Engineer: An exposed phenylalanine sits on a strand of our target, a DUF3168 domain-containing protein from the Terrabacteria group, and an 86-residue minibinder lies across it.

The target sequence is MYLEKLRNTLLSVVPKVFYATNEYDNEDNAEPPFIVFQEISKRASVFAEDKPVFYMSTIQITLVTKKKDPALETKLKTTLLKNGYTPQNLSEFRNEDGSINKIYEVRLEEI

The starting binder is GKPPEPFARVIRAYLREIDKLLKQNDDPENEEFLSKYEKFSREFEEIVRESEEDEDEDDVISRFQELMKLVGKLLLEIARFLKRKQ

The predicted pose of the binder on its target:
Amino acid sequence: MYLEKLRNTLLSVVPKVFYATNEYDNEDNAEPPFIVFQEISKRASVFAEDKPVFYMSTIQITLVTKKKDPALETKLKTTLLKNGYTPQNLSEFRNEDGSINKIYEVRLEEI
Amino acid sequence: GKPPEPFARVIRAYLREIDKLLKQNDDPENEEFLSKYEKFSREFEEIVRESEEDEDEDDVISRFQELMKLVGKLLLEIARFLKRKQ
């Protein structure tokens, strides 16, 4: 629900986008490029007397590519910015098969 | 059922990166990170093994989801710790 906009934003960058907590089916076509994202924390950031008013969620986004792909990384970062997200670079590393994991963090406020 | 392939690839990649980062950086605080890494790595292997043995799918999926969250948080903690040392 609150992540639907994020999911749709990521789908505009690559055709294969997987949300870790809601997608349990085995995906046969997991060849890069694809994106996996998951919520790694959620905390209330502002309270009213009877309920939280705002929550802050931290989302990790992992872009997996067959090889280093700066154009796609730029497209992802630019697309996130255009859609109101502020991605922070977290890590980048190479797998044994030569593929690259590029990991971003975004923080979302949700009611 | 077995863990979803894209998620399993990401968890495995995260665990490998955590291991690499901890081995490349000799610091007393790494002992706590290393302990968590070993625990999460063992749990991942158990989930994979149990998924191959046709265990209760809902239980396996639930444990996989929690592990993904924990491993992602650990990588974030290590990355922030190492960034402070730059």
């Amino acid at each position: 629900m609150y992540l639907e906009k994020l999911r749709n934003t990521l789908l505009s960058v690559v055709p294969k986008v997987f949300y870790a907590t809601n997608e349990y089916d085995n995906e046969d076509n997991a060849e890069p490029p694809f994106i996996v994202f998951q919520e790694i924390s959620k905390r209330a950031s502002v309270f009213a007397e009877d309920k939280p008013v705002f929550y802050m969620s931290t989302i990790q986004i992992t872009l997996v590519t067959k090889k280093k792909d700066p154009a796609l990384e730029t497209k992802l970062k630019t697309t996130l910015l255009k859609n109101g997200y502020t991605p922070q670079n977290l890590s980048e590393f190479r797998n044994e098969d030569g593929s690259i994991n590029k990991i971003y963090e975004v923080r979302l406020e949700e009611i | 059922g077995k863990p979803p392939e894209p998620f399993a690839r990401v968890i495995r990649a995260y665990l490998r990166e955590i291991d690499k980062l901890l081995k490349q950086n000799d610091d007393p605080e790494n002992e706590e990170f290393l302990s968590k890494y070993e625990k999460f790595s063992r749990e991942f292997e158990e989930i994979v093994r149990e998924s191959e043995e046709d265990e209760d799918e809902d239980d396996v999926i639930s444990r996989f989801q929690e592990l993904m969250k924990l491993v992602g948080k650990l990588l974030l903690e290590i990355a922030r710790f190492l960034k402070r040392k730059q």

How do they meet?

Analyst: Every structure and binding effect here is computed, not observed. That phenylalanine is the target's F93, touched by binder helix 1, which also covers target F18, F34 and V36. Binder Y14 hydrogen-bonds to target Q60 and T62, while helix 3 runs past target Q38, I40 and L90.

Engineer: How does the binder mutation L22->K affect binding?

Analyst: Predicted binding decreases. L22, in helix 1, has no steady target contact, yet the mutant has no reliable pose. Lysine may disturb the binder's own packing.

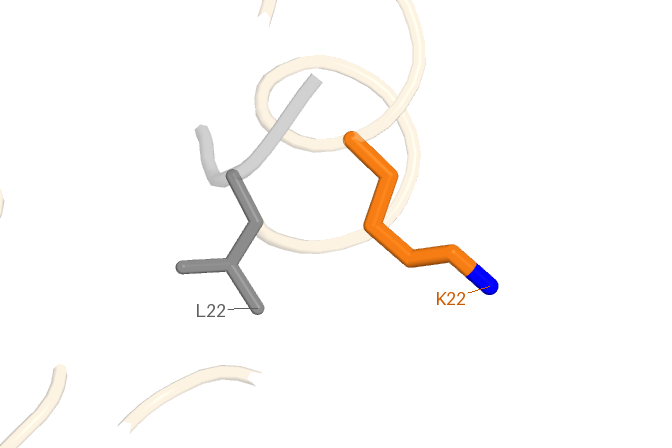
L22->K on the earlier pose, with no target residue near enough to draw; close-ups show old side chains gray, new ones orange and target residues blue. Each close-up shows one of several predicted models, with close polar atoms joined by dashes; the description keeps to bonds found in a majority of the models.

Engineer: What does P6->D do to complex formation?

Analyst: It is predicted to be disfavoured. Proline in helix 1 rests on target F18, A30 and F34, and with aspartate no dependable pose emerges. A charge probably suits that nonpolar patch poorly.

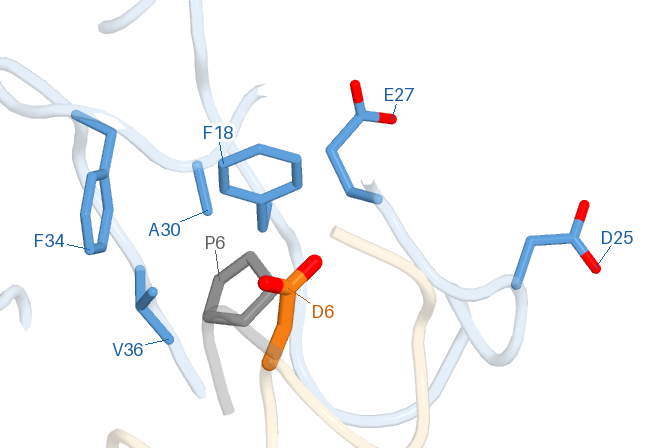
P6->D on the earlier pose, near target F18, A30 and F34.

Engineer: Is K2->G an upgrade?

Analyst: Yes, a predicted upgrade, and it becomes the working design. Neither residue at this loop position holds a target contact. Binder Y14 gains packing against target Q60, but the contacts offer no direct explanation.

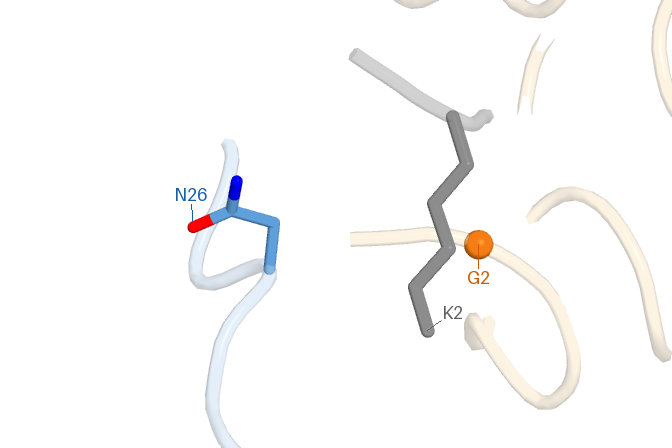
K2->G, with target N26.

Engineer: How would you classify K69->H?

Analyst: Predicted binding decreases. The helix 3 lysine only grazes target E39 and I40, and the mutant's placement is too uncertain to show why.

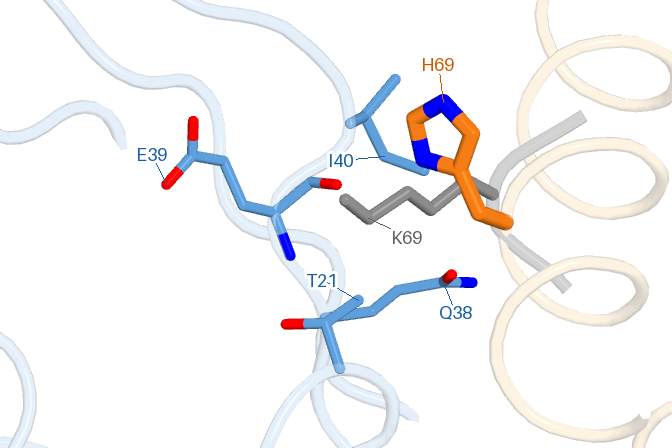
K69->H, with target Q38, E39 and I40.

Engineer: What is the forecast for I61->L?

Analyst: Complex formation is predicted to be essentially unaffected. Leucine in helix 3 reaches target Y24, which isoleucine does not steadily touch in the working design. That brings no clear benefit, so I61 stays.

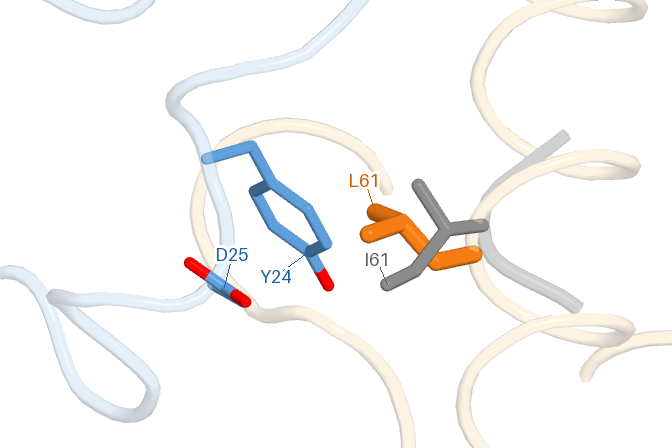
I61->L, with target Y24 and D25.

Engineer: Does A79->V improve on the working design?

Analyst: Yes, it's a large predicted upgrade, and we keep it. Alanine in helix 3 makes no lasting contact, whereas valine meets target L90. Its extra methyl groups plausibly fill a hydrophobic gap, outweighing the loss of binder Y14's packing on target Q60.

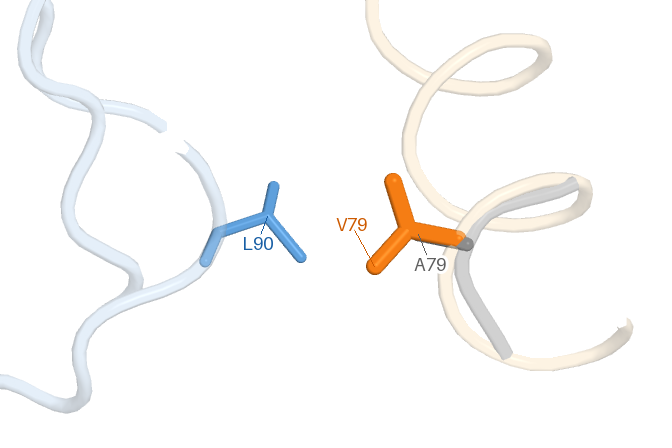
A79->V, with target L90.

Engineer: With V79 present, how does K69->H affect binding?

Analyst: The prediction is a decrease. Histidine keeps lysine's contact with target I40 and adds a hydrogen bond to the target's E39 backbone, while binder Y14 regains packing on Q60. These gains don't explain the result, and K69 stays.

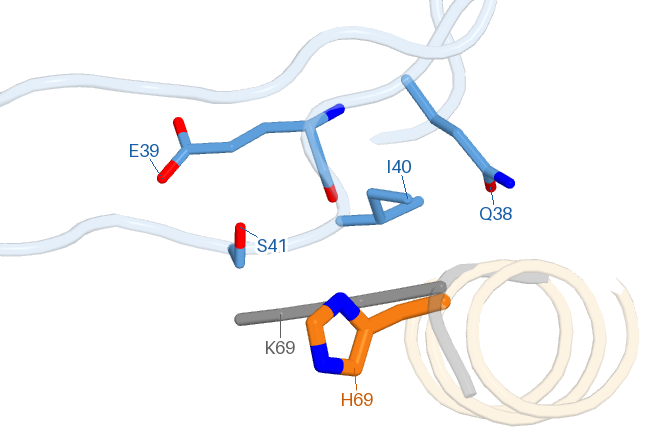
K69->H, with target Q38, E39, I40 and S41.

Engineer: What about P4->M, P6->I, Y14->M and V79->F together?

Analyst: Complex formation is predicted to be disfavoured. In the opening loop, M4 loses proline's contact with target Y24, though binder P3 picks it up. I6 retains proline's partners, and F79 shifts from target L90 to S91. M14 cannot reproduce tyrosine's hydrogen bonds to target Q60 and T62, and binder F7 and V10 lose packing too. No single mutation can be blamed.

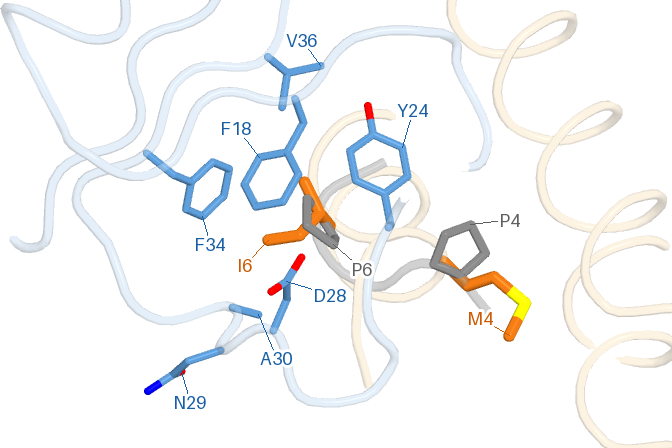
P6->I and P4->M, with target F18, Y24, A30 and F34.

Engineer: Is Q65->V an upgrade?

Analyst: Yes, by prediction, and it joins the working design. This helix 3 position gives up a hydrogen bond to the target's A20 backbone but still touches A20 and T21. Binder M68 gains contact with target V36, and binder K69 a backbone hydrogen bond to target Q38, so the compact valine may let the helix settle better.

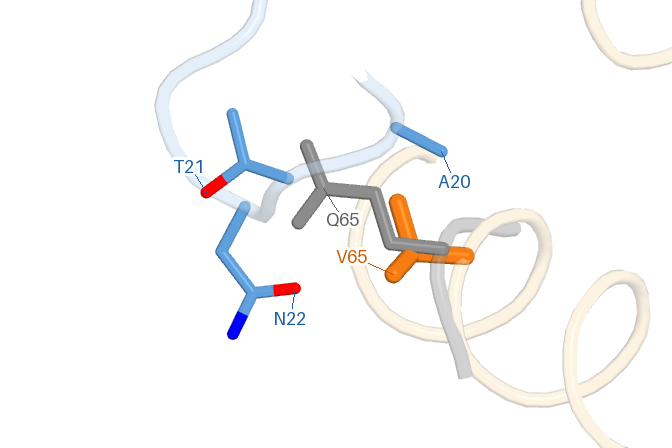
Q65->V, with target A20, T21 and N22.

Engineer: And how do you classify K69->H alongside V65?

Analyst: Predicted binding is about unchanged, so lysine remains. Both residues touch target I40 and bond through their backbone to Q38. Histidine's extra bond to the E39 backbone brings no advantage, and the same mutation evidently fares differently as its surroundings change.

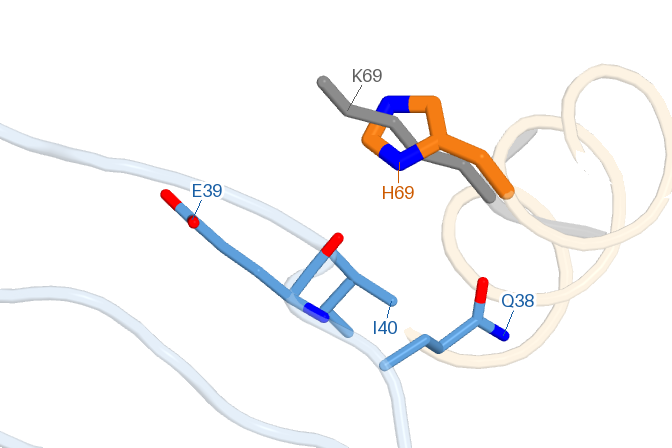
K69->H, with target Q38, E39 and I40.

Engineer: What do you expect from E5->F?

Analyst: Complex formation is predicted to be disfavoured. Either side chain at this helix 1 position just brushes target A30, so the ring probably stays exposed. Binder F7 gains target F18 but loses Y24, and binder A13 and K73 lose target F93 and I40, respectively.

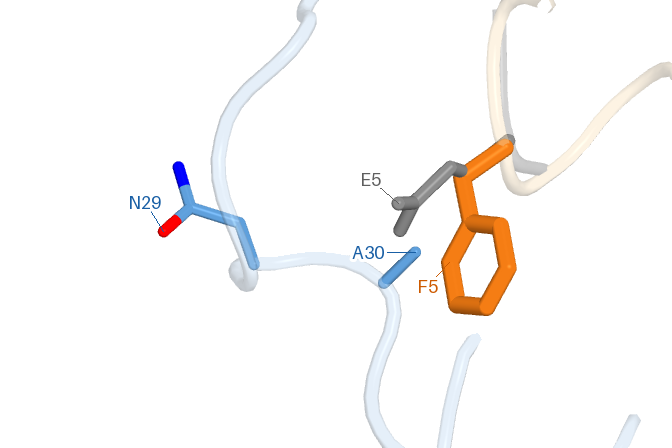
E5->F, with target N29 and A30.

Engineer: Does E17->D beat the working design?

Analyst: No, it's a predicted downgrade. Aspartate in helix 1 still touches target F93 and adds a hydrogen bond to S91, while binder R16 replaces A13 against F93. The shorter side chain may shift the helix, but the contacts leave the cause unclear.

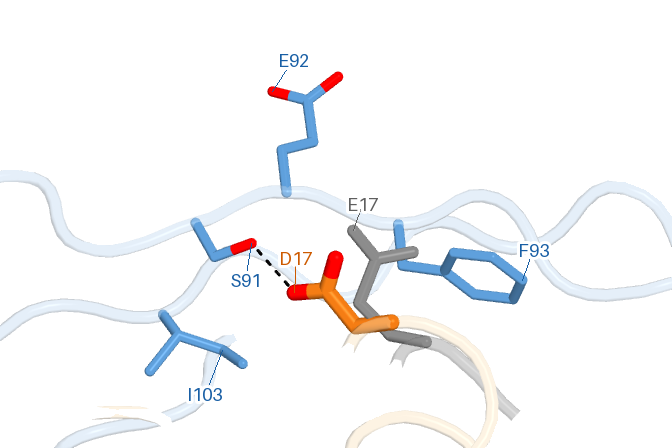
E17->D, with target S91 and F93.

Engineer: Which way does M68->F move binding?

Analyst: Predicted binding increases, and F68 is carried forward. Like methionine, it reaches from helix 3 to target A20, V36 and Q38 and makes a backbone hydrogen bond to Q38. Binder F7 and V10 gain target F18 and F34, respectively, although binder A13 loses F93. The ring may fit this space more snugly.

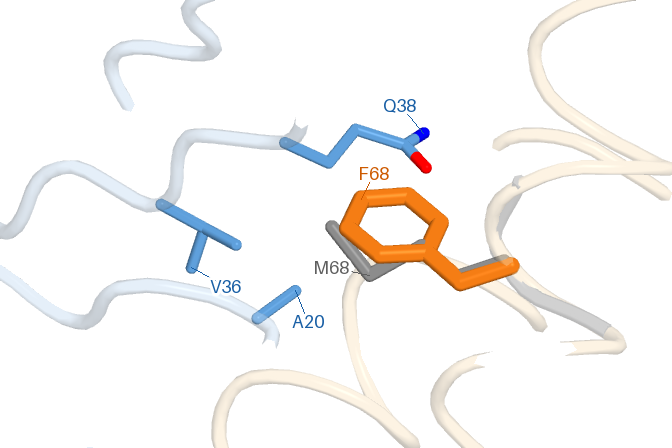
M68->F, with target A20, V36 and Q38.

Engineer: What is the outcome of R9->F?

Analyst: Complex formation is predicted to be about the same, so R9 stays. Arginine in helix 1 forms a salt bridge with target D97 and a hydrogen bond to the A30 backbone. Phenylalanine instead lies against target A30, F34, V64 and N95, apparently an even trade of polar bonds for packing.

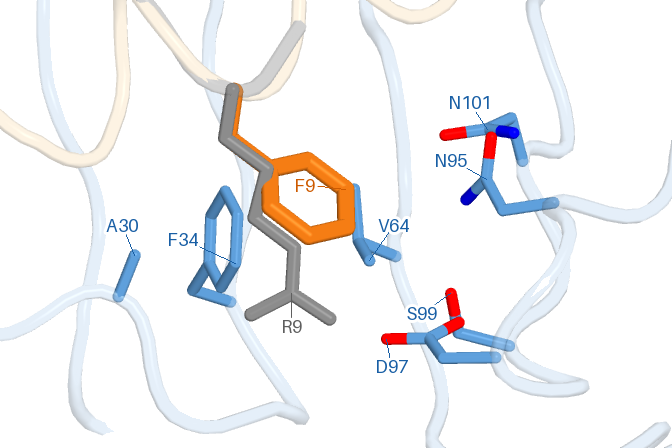
R9->F, with target A30, F34, V64, N95 and D97.

Engineer: Are Y14->W, E17->F, F68->Y and V79->I together an upgrade?

Analyst: No, they're a large predicted downgrade, with no trustworthy pose. The original residues engage target T62, F93, V36 and L90, in that order. Every replacement is bulkier, so crowding is plausible, but their effects can't be separated.

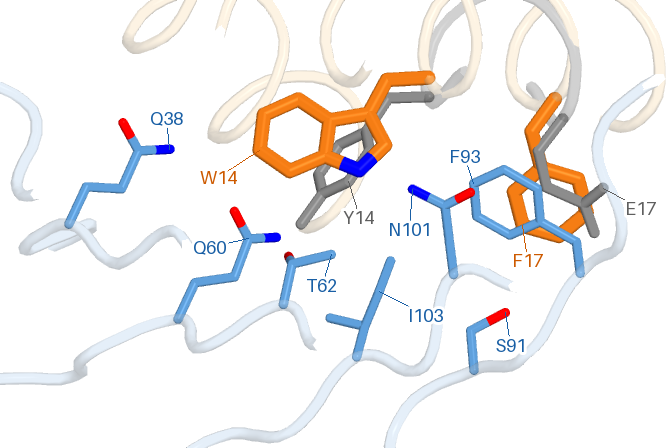
Y14->W and E17->F, with target Q60, T62, F93 and I103.

Engineer: How do you classify F68->L?

Analyst: Predicted binding is roughly unchanged, and F68 remains. Leucine still touches target Q38 but loses A20, V36 and the backbone bond, while binder A13 regains target F93. An aromatic ring therefore seems dispensable here.

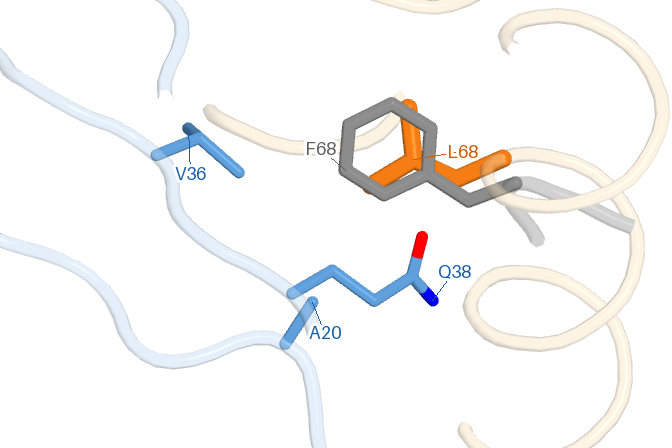
F68->L, with target A20, V36 and Q38.

Engineer: What happens with R9->H, A13->G, L76->S and K83->R?

Analyst: Complex formation is predicted to be favoured, and the set is kept. In helix 1, H9 trades the salt bridge with target D97 for hydrogen bonds to N95 and S99, and touches F34 and V64. G13, like alanine, only skims target F93. In helix 3, S76 keeps leucine's contact with target L90 and adds a hydrogen bond to E105. R83 bonds to the backbone of target N89 and L90, where lysine scarcely reaches N89. The new polar pairings may help, but the credit belongs to the group.

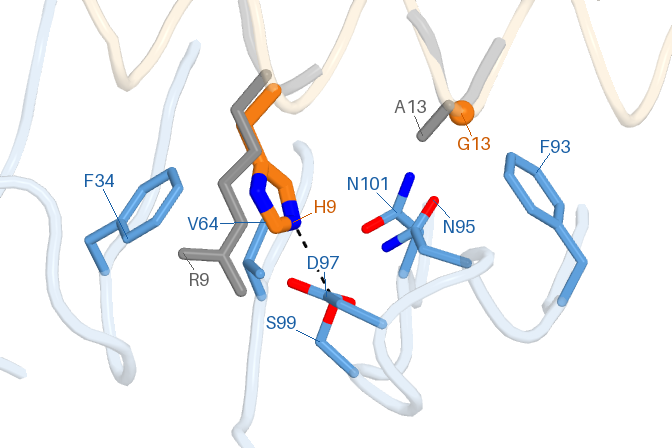
R9->H and A13->G, with target F34, V64, F93, N95 and S99.

Engineer: Which design comes out best?

Analyst: That one, with a confident modelled interface and far better predicted binding than the start. It carries K2->G, R9->H, A13->G, Q65->V, M68->F, L76->S, A79->V and K83->R.

Its sequence is GGPPEPFAHVIRGYLREIDKLLKQNDDPENEEFLSKYEKFSREFEEIVRESEEDEDEDDVISRFVELFKLVGKLLSEIVRFLRRKQ

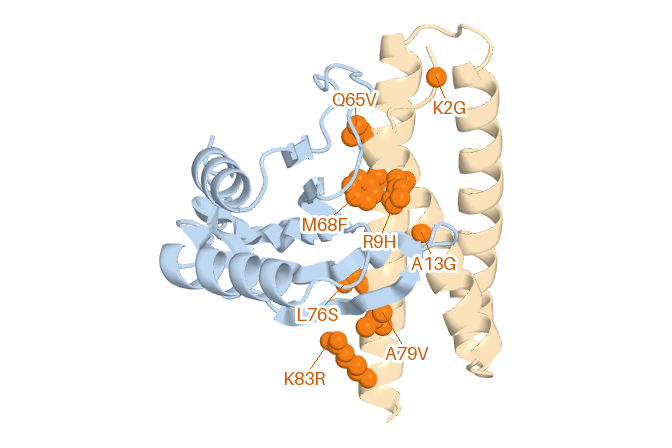
The final complex, with the target pale blue, the binder pale orange and side chains that differ from the start as orange spheres.

Engineer: So what does this target want?

Analyst: The predictions favor nonpolar cover on its strands: binder P6, F7 and V10 over the patch around target F18, F34 and V36, valine at 65 against A20 and T21, phenylalanine or leucine at 68 beside Q38, and especially valine at 79 against L90.

The best model also pairs polar groups. Binder Y14 bonds to target Q60 and T62 while touching F93, H9 meets N95 and S99, S76 and R80 meet E105, and R83 reaches the backbone at N89 and L90. None of these is tested alone.

The predictions argue against aspartate at binder positions 6 or 17, lysine at 22, phenylalanine at 5, and enlarging several interface residues at once. Histidine at 69 never helps, a reminder that an added hydrogen bond need not improve predicted binding.